Interviewer: The target is acyl carrier protein from the Terrabacteria group.

Target sequence: MEFQTSQLNEMSTISGNNNGNGNGYAPKQPAKAKEIKAWLVSYLAELLEIESDEIDVTIPFDRYGLDSSAAVGLTGDLEDWLGSDLDPTLMYDYPTIEALANHVAS

Starting minibinder: SYEITRRMKEVEAELEKLKTMVANLKNASDVPKTTARLDAVEAALNEIDRQIKKEGPAAEAIFMPQLLQLKKAVLTLFYKVAKKAKALANQ

In silico complex, binder last:
Amino acid sequence: MEFQTSQLNEMSTISGNNNGNGNGYAPKQPAKAKEIKAWLVSYLAELLEIESDEIDVTIPFDRYGLDSSAAVGLTGDLEDWLGSDLDPTLMYDYPTIEALANHVAS
Amino acid sequence: SYEITRRMKEVEAELEKLKTMVANLKNASDVPKTTARLDAVEAALNEIDRQIKKEGPAAEAIFMPQLLQLKKAVLTLFYKVAKKAKALANQ
Repeated sequence: MEFQTSQLNEMSTISGNNNGNGNGYAPKQPAKAKEIKAWLVSYLAELLEIESDEIDVTIPFDRYGLDSSAAVGLTGDLEDWLGSDLDPTLMYDYPTIEALANHVAS
Repeated sequence: SYEITRRMKEVEAELEKLKTMVANLKNASDVPKTTARLDAVEAALNEIDRQIKKEGPAAEAIFMPQLLQLKKAVLTLFYKVAKKAKALANQ
């Protein structure tokens, strides 16, 4: 299944801004859902060692094989990027990239 | 099922012990054994999940809400251990 080119460009643009021209580039709260979704796609793709276009934002995290250790790591890295504490159990209440990003942005 | 209920009660009892153990975690040398017990509880919850799904939708309706709460408790404890381990490494 192929993604549209616009989705790939959007994801590459955000991934290409990792560490950009400055360390500590966490977005101000509230970050936009689009930014958080792109961050999560890039994070999960790197974690799983697959291409970002293979990530489906509607598939539950546990279907990708994330255990509690990976979930804690993701939560900690997301907290650092956002500049705020997060409840790690949000990944159970909002178990897809899309759902989690929308909740955190709200 | 009686077996699912029994296994959930065993997990609940171990989680109560782990909550205390994590709250009192003071030495970096205790982190690996605490993590190993959490791993064992997570494995037990995964087996319970599989058994619930094998029994079908009626069992899912009965047991999945409690299973979810137990999974959340385990994740919270993994998170607390990670935070404490980081703090202990910085001392």

Designer: All structures and binding outcomes here are computed predictions, not measurements.

Interviewer: If the starting binder acquires Leu68Trp/Leu75Ser, which way does binding move?

Designer: Sharply downward, by prediction. Both leucines sit on the binder's third helix against target Tyr92, and Leu75 also meets target Ser68 and Pro88. The variant has no reliable placement, so its contacts are unknown and neither edit can be singled out. The starting design remains the incumbent, our best so far.

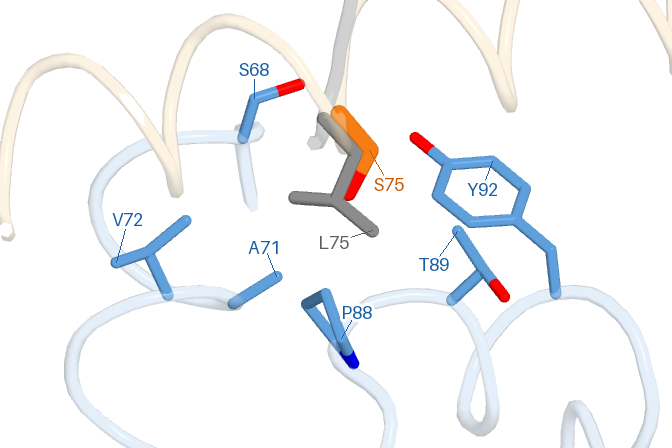
Binder edit Leu75Ser, old side chain gray and new orange, with target residues including Ser68, Pro88 and Tyr92 in blue. Each close-up shows one of several predicted models, with close polar atoms joined by dashes; the text counts only contacts that most of the models share.

Interviewer: Claim: Val74Gln/Ala82Asp binds better than the incumbent. Agree or disagree?

Designer: Agree, it is predicted to bind better. On the third helix, binder Val74 only grazes target Ser68, whereas the longer, polar glutamine hydrogen-bonds to it. Binder Asp82 rests against target Val72, which alanine hardly reaches. Binder Phe78 also gains target Ser69 and Val72, though binder Tyr79 loses packing against target Glu79. Either edit could be responsible, and both carry forward.

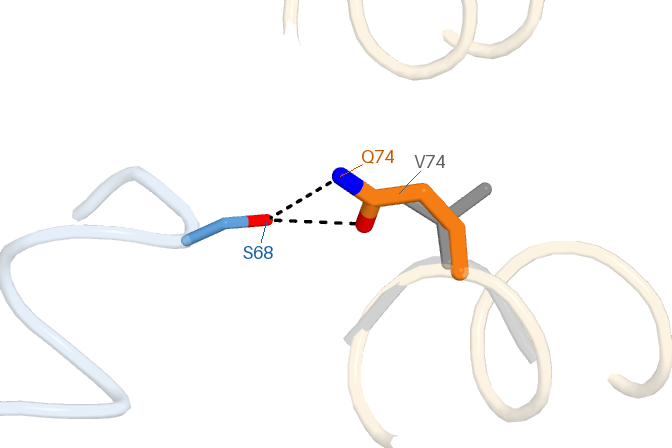
Binder edit Val74Gln beside target Ser68.

Interviewer: Would Tyr79Phe bind more weakly than the incumbent, or more strongly?

Designer: More strongly, as modelled. Removing the hydroxyl costs this third-helix residue its hydrogen bond to target Glu79, but the ring keeps target Val72 and Pro88 and now lies against Thr75, Gly76 and Glu79 too. I infer that a snug nonpolar ring is worth more here than that bond. Phe79 joins the incumbent.

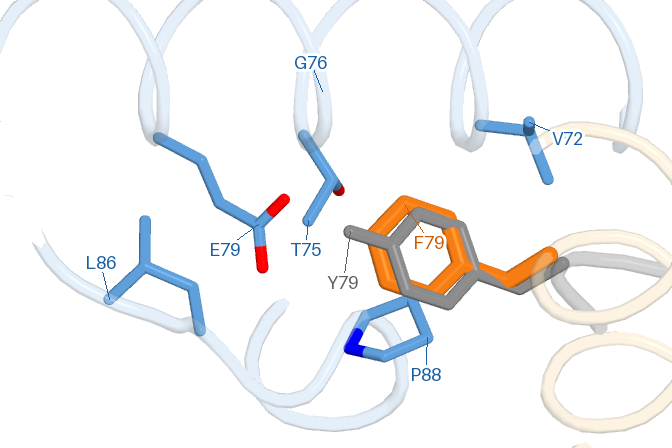
Binder edit Tyr79Phe among target Val72, Thr75, Gly76, Glu79 and Pro88.

Interviewer: Up, down or flat: how does Leu75Tyr affect binding?

Designer: Far down, in the prediction. Leucine touches target Ser68, Pro88 and Tyr92. Tyrosine gives up Ser68, adds target Ala71, Val72 and Thr89, and hydrogen-bonds to target Thr75 and the Ala71 backbone. Meanwhile binder Glu42 loses packing against target Ser68. The added contacts don't explain the drop; perhaps the larger ring disturbs the surrounding fit. Leucine stays.

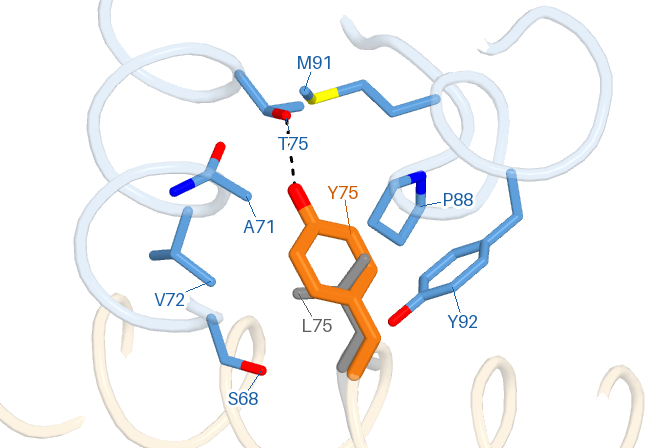
Binder edit Leu75Tyr among target Ser68, Ala71, Thr75, Pro88 and Tyr92.

Interviewer: Is complex formation favoured or disfavoured by Lys72Ser?

Designer: Strongly disfavoured, by prediction. Binder Lys72, on the third helix, lies along target Thr89 and Tyr92 and forms a salt bridge with target Asp93. Short, neutral serine retains only Thr89. This suggests the position needs both reach and positive charge, so the incumbent keeps lysine.

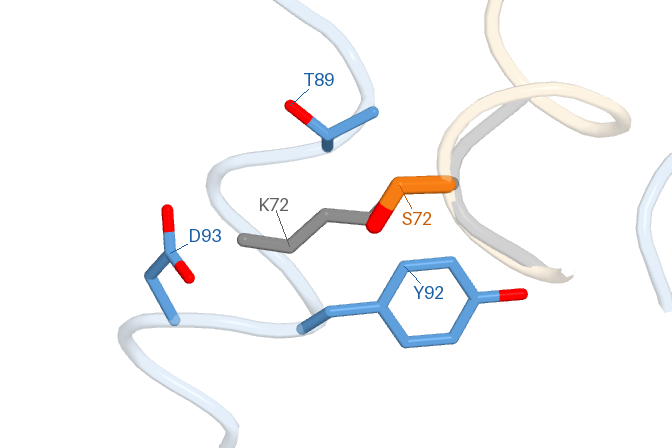
Binder edit Lys72Ser near target Thr89, Tyr92 and Asp93.

Interviewer: Can you tell me whether Glu42Asn/Phe79Arg damages the interface?

Designer: Yes, predicted binding suffers. Binder Glu42, on the second helix, contacts target Asp67 and hydrogen-bonds to the side chain and backbone of target Ser68; the shorter asparagine only brushes Ser68. Binder Arg79 bonds to the target's Leu86 backbone and pairs with its Glu79, but loses target Thr75 and Gly76. Binder Lys83 also loses its bridge to Glu79, so the new charge pair may merely replace an old one. Neither edit is kept.

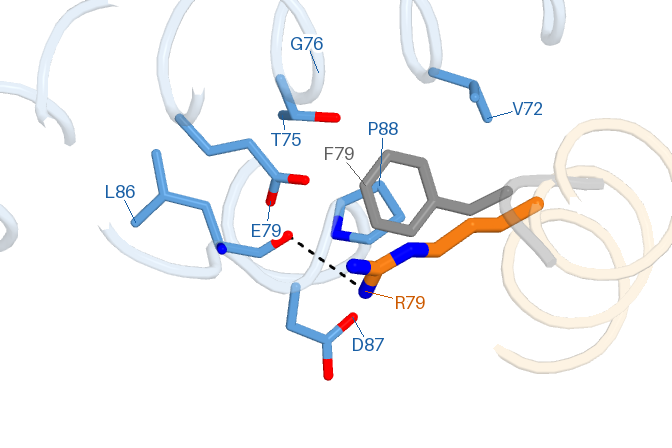
Binder edit Phe79Arg with target Val72, Glu79, Leu86 and Pro88.

Interviewer: Suppose the incumbent acquires Glu42Asn/Lys71Leu. Where does binding go?

Designer: Downward, as computed, so the incumbent stands. Binder Asn42 again lacks the hydrogen bonds to target Ser68, and binder Phe78 loses that serine too. On the third helix, Leu71 meets target Tyr92 as lysine does. The lost bonds are a plausible cause, although Glu42Asn has a companion edit both times.

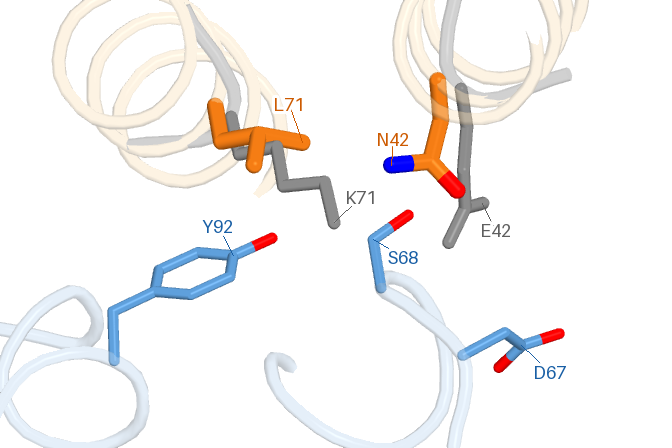
Binder edits Glu42Asn/Lys71Leu with target Asp67, Ser68 and Tyr92.

Interviewer: Claim: Lys71Arg/Phe78His is a better binder than the incumbent. Do you agree?

Designer: I agree, modelled binding improves. Binder Arg71 keeps the contact with target Tyr92. Further along the third helix, His78 preserves phenylalanine's contacts with target Ser68, Ser69 and Val72 while adding a hydrogen bond to Ser68. A polar ring plausibly suits these serines, though the edits aren't separated. Binder Leu75 gains target Ala71 and binder Lys83 bridges to target Asp85, while binder Glu42 sits near the like charge of target Asp67. Both edits carry forward.

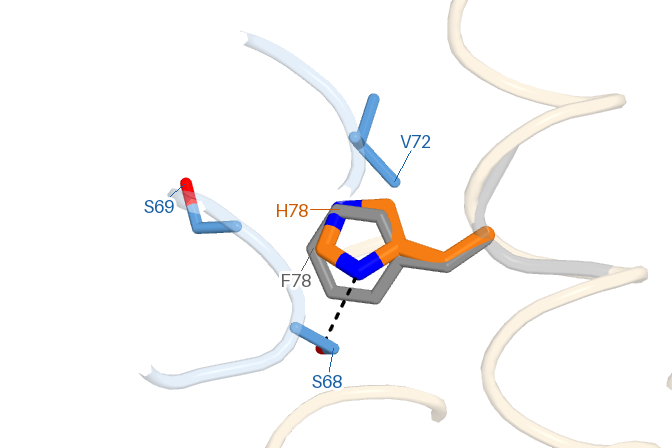
Binder edit Phe78His beside target Ser68, Ser69 and Val72.

Interviewer: Would Arg71Trp/Lys72Ile make binding weaker or stronger?

Designer: Much weaker, by prediction. In the incumbent, both residues lean against target Tyr92, and Lys72 pairs with target Asp93. Isoleucine cannot supply that charge, which may matter, but the variant's position is too uncertain to read contacts from. Both edits are dropped.

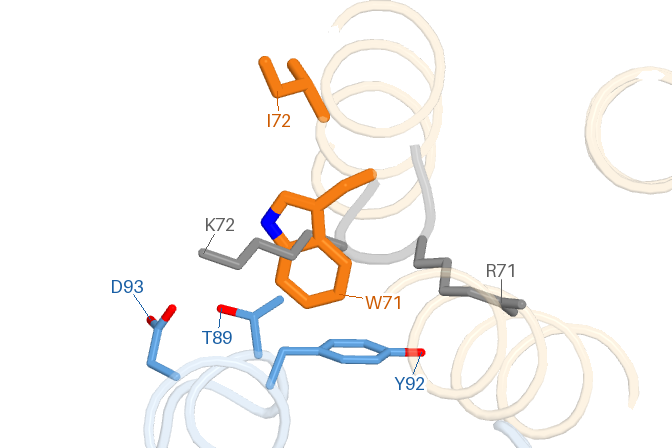
Binder edits Arg71Trp/Lys72Ile, overlaid on the incumbent's pose, with target Thr89, Tyr92 and Asp93.

Interviewer: Up, down or flat for Leu68Phe/Leu75Lys?

Designer: Steeply down, as computed. Binder Leu68 touches target Tyr92, while binder Leu75 nestles among target Ser68, Ala71, Pro88 and Tyr92. Burying lysine's charge in that largely nonpolar patch could be costly, but no dependable arrangement emerges to confirm it. The incumbent is unchanged.

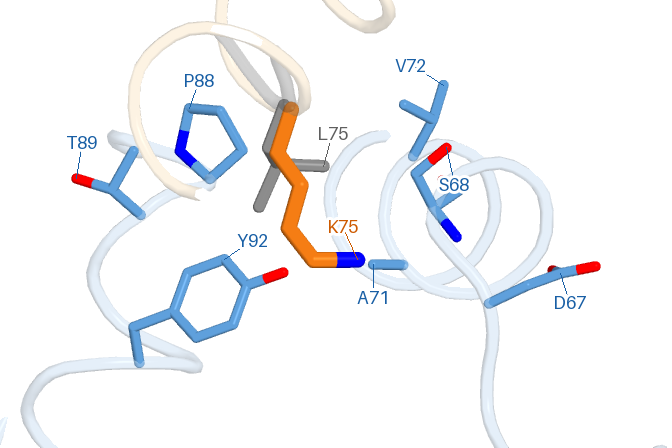
Binder edit Leu75Lys, overlaid on the incumbent's pose, among target Ser68, Ala71, Pro88 and Tyr92.

Interviewer: Does Leu68Tyr/Leu75Pro favour or disfavour the complex?

Designer: It is predicted to disfavour it heavily. The same leucines beside target Tyr92 are replaced, and again the binder cannot be placed with confidence. Proline lacks the backbone hydrogen that a helix uses for bonding, so it may distort the main contact helix. Both leucines remain.

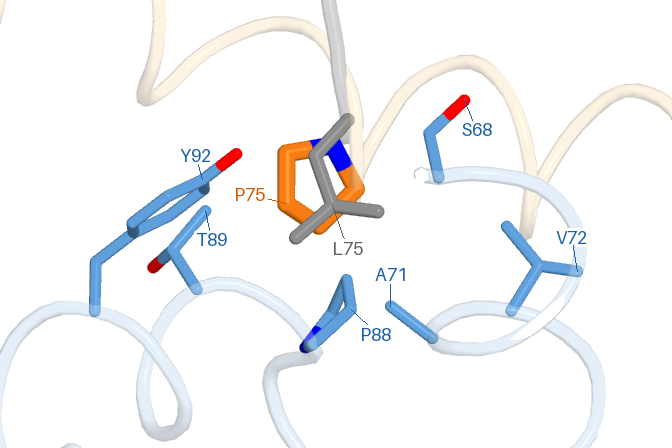
Binder edit Leu75Pro, overlaid on the incumbent's pose, near target Ala71, Pro88 and Tyr92.

Interviewer: Can you say whether Thr76Ser damages the interface?

Designer: No damage is predicted; binding stays about level. At this third-helix position, threonine and serine alike only skim target Pro88 and Thr89, so threonine's extra methyl group seems to contribute little. With no clear gain, the incumbent keeps Thr76.

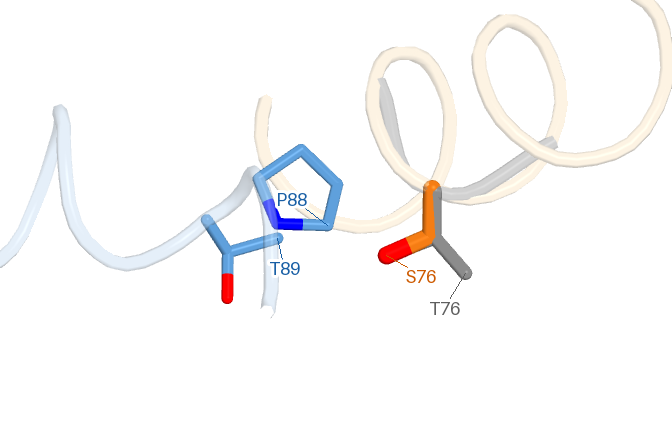
Binder edit Thr76Ser beside target Pro88 and Thr89.

Interviewer: If the incumbent takes on Leu75Ile/Phe79Tyr, which direction does binding move?

Designer: Downward, in the prediction. Binder Ile75, branching closer to the backbone, trades target Ser68 and Ala71 for Thr89. Binder Tyr79 regains the hydrogen bond to target Glu79 but loses target Gly76, and binder His78 loses packing against target Ser68. That fits the earlier preference for phenylalanine, leaving isoleucine's share unclear. Neither is adopted.

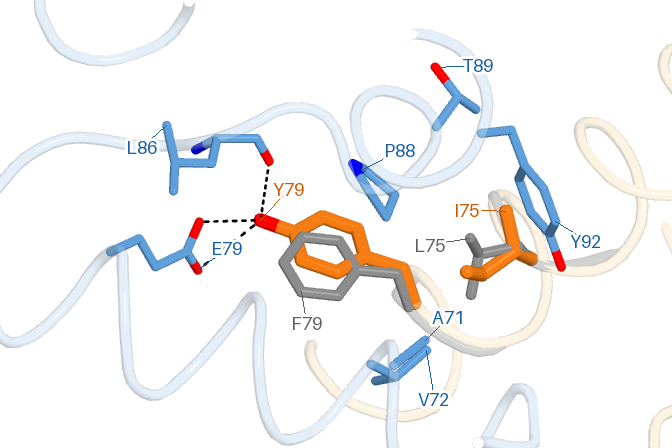
Binder edits Leu75Ile/Phe79Tyr with target Ala71, Glu79, Pro88, Thr89 and Tyr92.

Interviewer: Claim: Lys72Pro/Leu75Val binds better than the incumbent. Agree or disagree?

Designer: Disagree; it is expected to bind far worse. Binder Pro72 still touches target Thr89 and Tyr92 but cannot bridge to Asp93, and the smaller Val75 misses target Ala71. Binder Leu68 and His78 lose packing against target Tyr92 and Ser68, respectively. Lost charge, helix strain and a looser fit could all contribute. The incumbent stands.

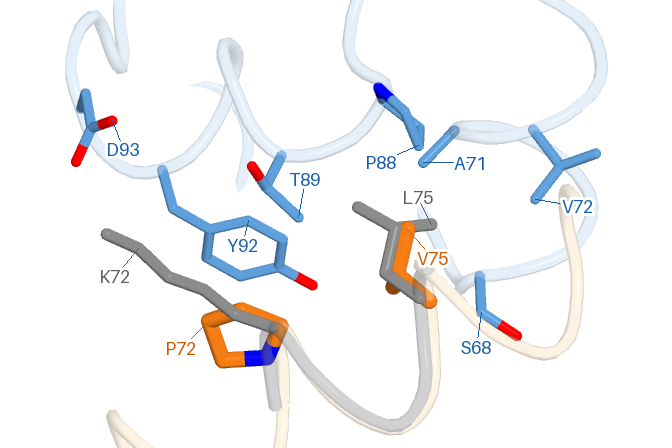
Binder edits Lys72Pro/Leu75Val with target Ala71, Thr89, Tyr92 and Asp93.

Interviewer: Is Lys72Arg/Phe79Val a weaker or stronger binder than the incumbent?

Designer: Far weaker, as modelled. Binder Arg72 preserves lysine's contacts, including the bridge to target Asp93. Binder Val79 retains target Val72 and Pro88 but falls short of Thr75, Gly76 and Glu79, and binder Lys83 loses target Asp85. The missing ring is the likelier cause, though that is an inference. Both edits are discarded.

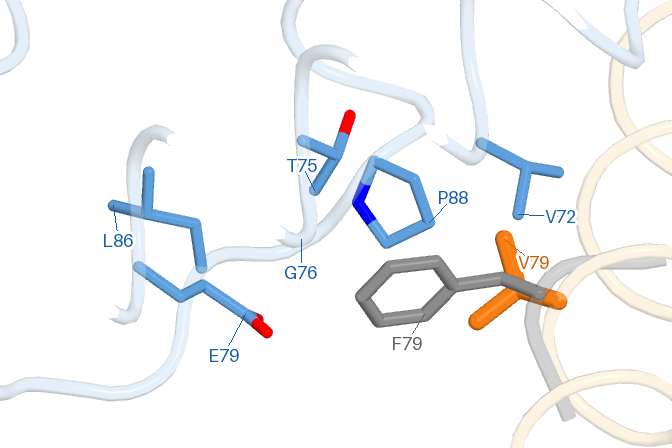
Binder edit Phe79Val among target Val72, Thr75, Gly76, Glu79 and Pro88.

Interviewer: Answer with up, down or flat: what does Arg71Lys/Thr76Ile do?

Designer: Roughly flat, by prediction. Binder Lys71 still meets target Tyr92, and binder Ile76 makes fuller contact with target Thr89 than threonine does. Binder Leu75, Phe79 and Lys83 lose target Ala71, Gly76 and Asp85, respectively, so those contacts may be dispensable or offset by the gain. The incumbent stays.

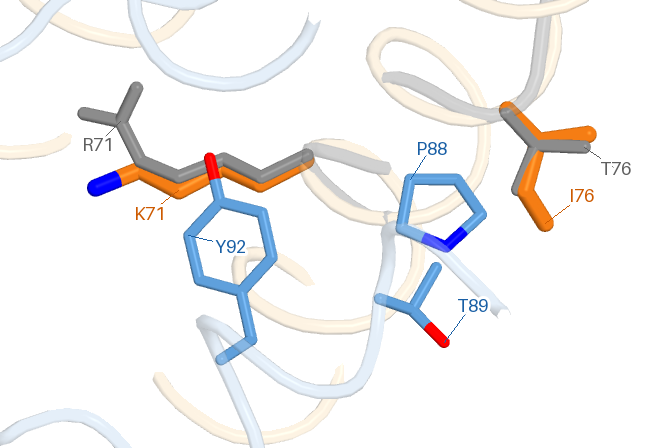
Binder edits Arg71Lys/Thr76Ile beside target Pro88, Thr89 and Tyr92.

Interviewer: Is complex formation favoured or disfavoured by Leu75Pro/Asp82Tyr?

Designer: Greatly disfavoured, as computed. Binder Tyr82 extends beyond target Val72 to Gly73 and Gly76, but binder Pro75 keeps only target Tyr92, losing Ser68, Ala71 and Pro88. Binder Glu42 also loses a hydrogen bond to target Ser68. Extra contact at the edge apparently cannot make up for a disrupted centre, and neither edit is kept.

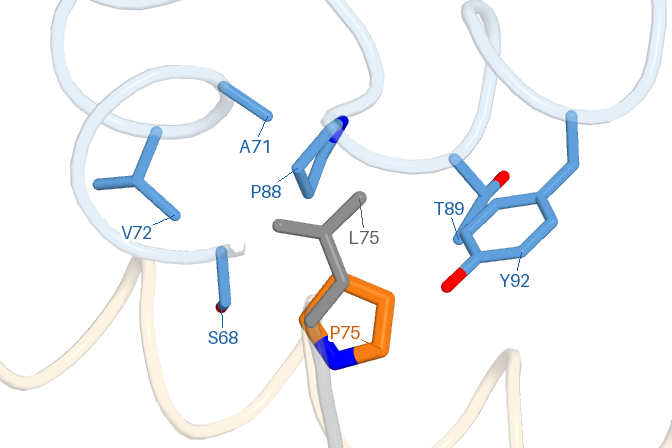
Binder edit Leu75Pro among target Ser68, Ala71, Pro88 and Tyr92.

Interviewer: Can you tell whether Arg71Gln/Phe79Val harms the interface?

Designer: Yes, predicted binding suffers badly. Binder Gln71 maintains contact with target Tyr92, but binder Val79 reaches only target Pro88, and binder Lys83 again loses target Asp85. Valine seems too small for the surface phenylalanine covers, although glutamine may share the blame. The incumbent remains.

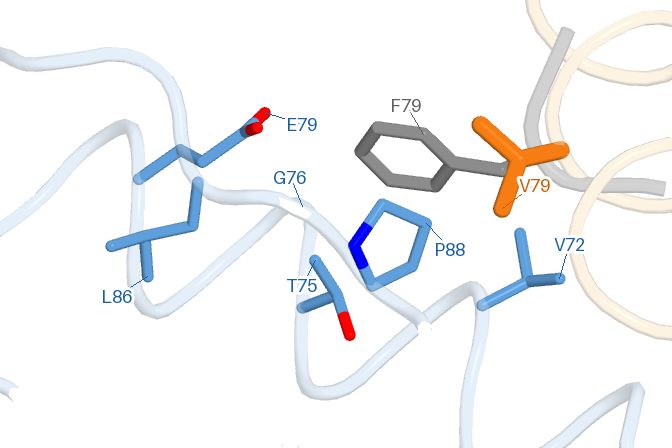
Binder edit Phe79Val with target Val72, Thr75, Glu79 and Pro88.

Interviewer: Suppose the incumbent acquires Leu75Trp/Phe79Ile. Which way does binding go?

Designer: A long way down, by prediction. Binder Leu75 and Phe79 cover neighbouring patches that meet at target Pro88. Tryptophan may crowd one while isoleucine underfills the other, but without a trustworthy bound structure that is conjecture. Neither edit carries forward.

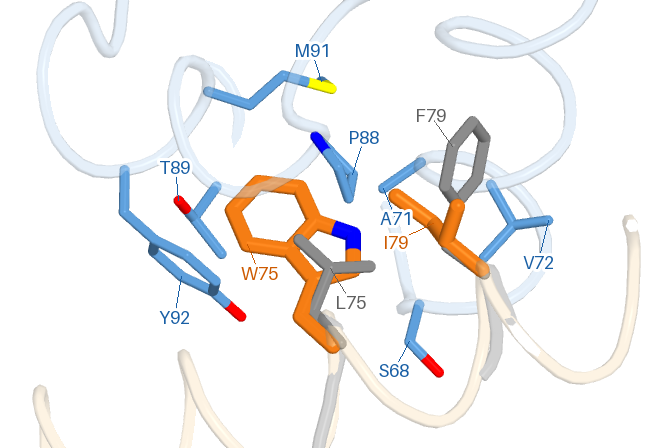
Binder edits Leu75Trp/Phe79Ile, overlaid on the incumbent's pose, with target Ala71, Val72, Pro88 and Tyr92.

Interviewer: Which design is best overall?

Designer: The one carrying Lys71Arg/Val74Gln/Phe78His/Tyr79Phe/Ala82Asp. It is predicted to bind far better than the start, with a confidently modelled interface.

Final sequence: SYEITRRMKEVEAELEKLKTMVANLKNASDVPKTTARLDAVEAALNEIDRQIKKEGPAAEAIFMPQLLQLRKAQLTLHFKVDKKAKALANQ

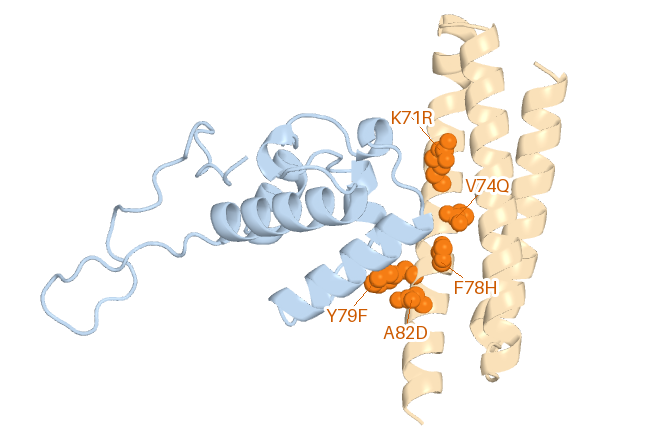
The final complex, target pale blue and binder pale orange, with side chains that differ from the start as orange spheres.

Interviewer: What does this target want from a binder?

Designer: The predictions favour a helix with a closely fitted nonpolar centre: leucine at binder position 75 against target Pro88 and Tyr92, and phenylalanine at 79 spanning target Val72, Thr75 and Pro88. Beside these, they favour a long, positive side chain at binder position 72 reaching target Asp93. Single edits support each of those choices.

With less certainty, since the evidence comes from paired edits, they favour hydrogen bonds to target Ser68 from binder Glu42, Gln74 and His78. At the edges, binder Leu68 and Arg71 meet target Tyr92, binder Asp82 touches target Val72, and binder Lys83 pairs with target Glu79 and Asp85. Binder position 76 appears tolerant.

On the binder, the predictions argue against proline in the contact helix, bulky rings or polar residues at 75, small branched residues at 79, a shortened side chain at 42, and loss of the charge at 72.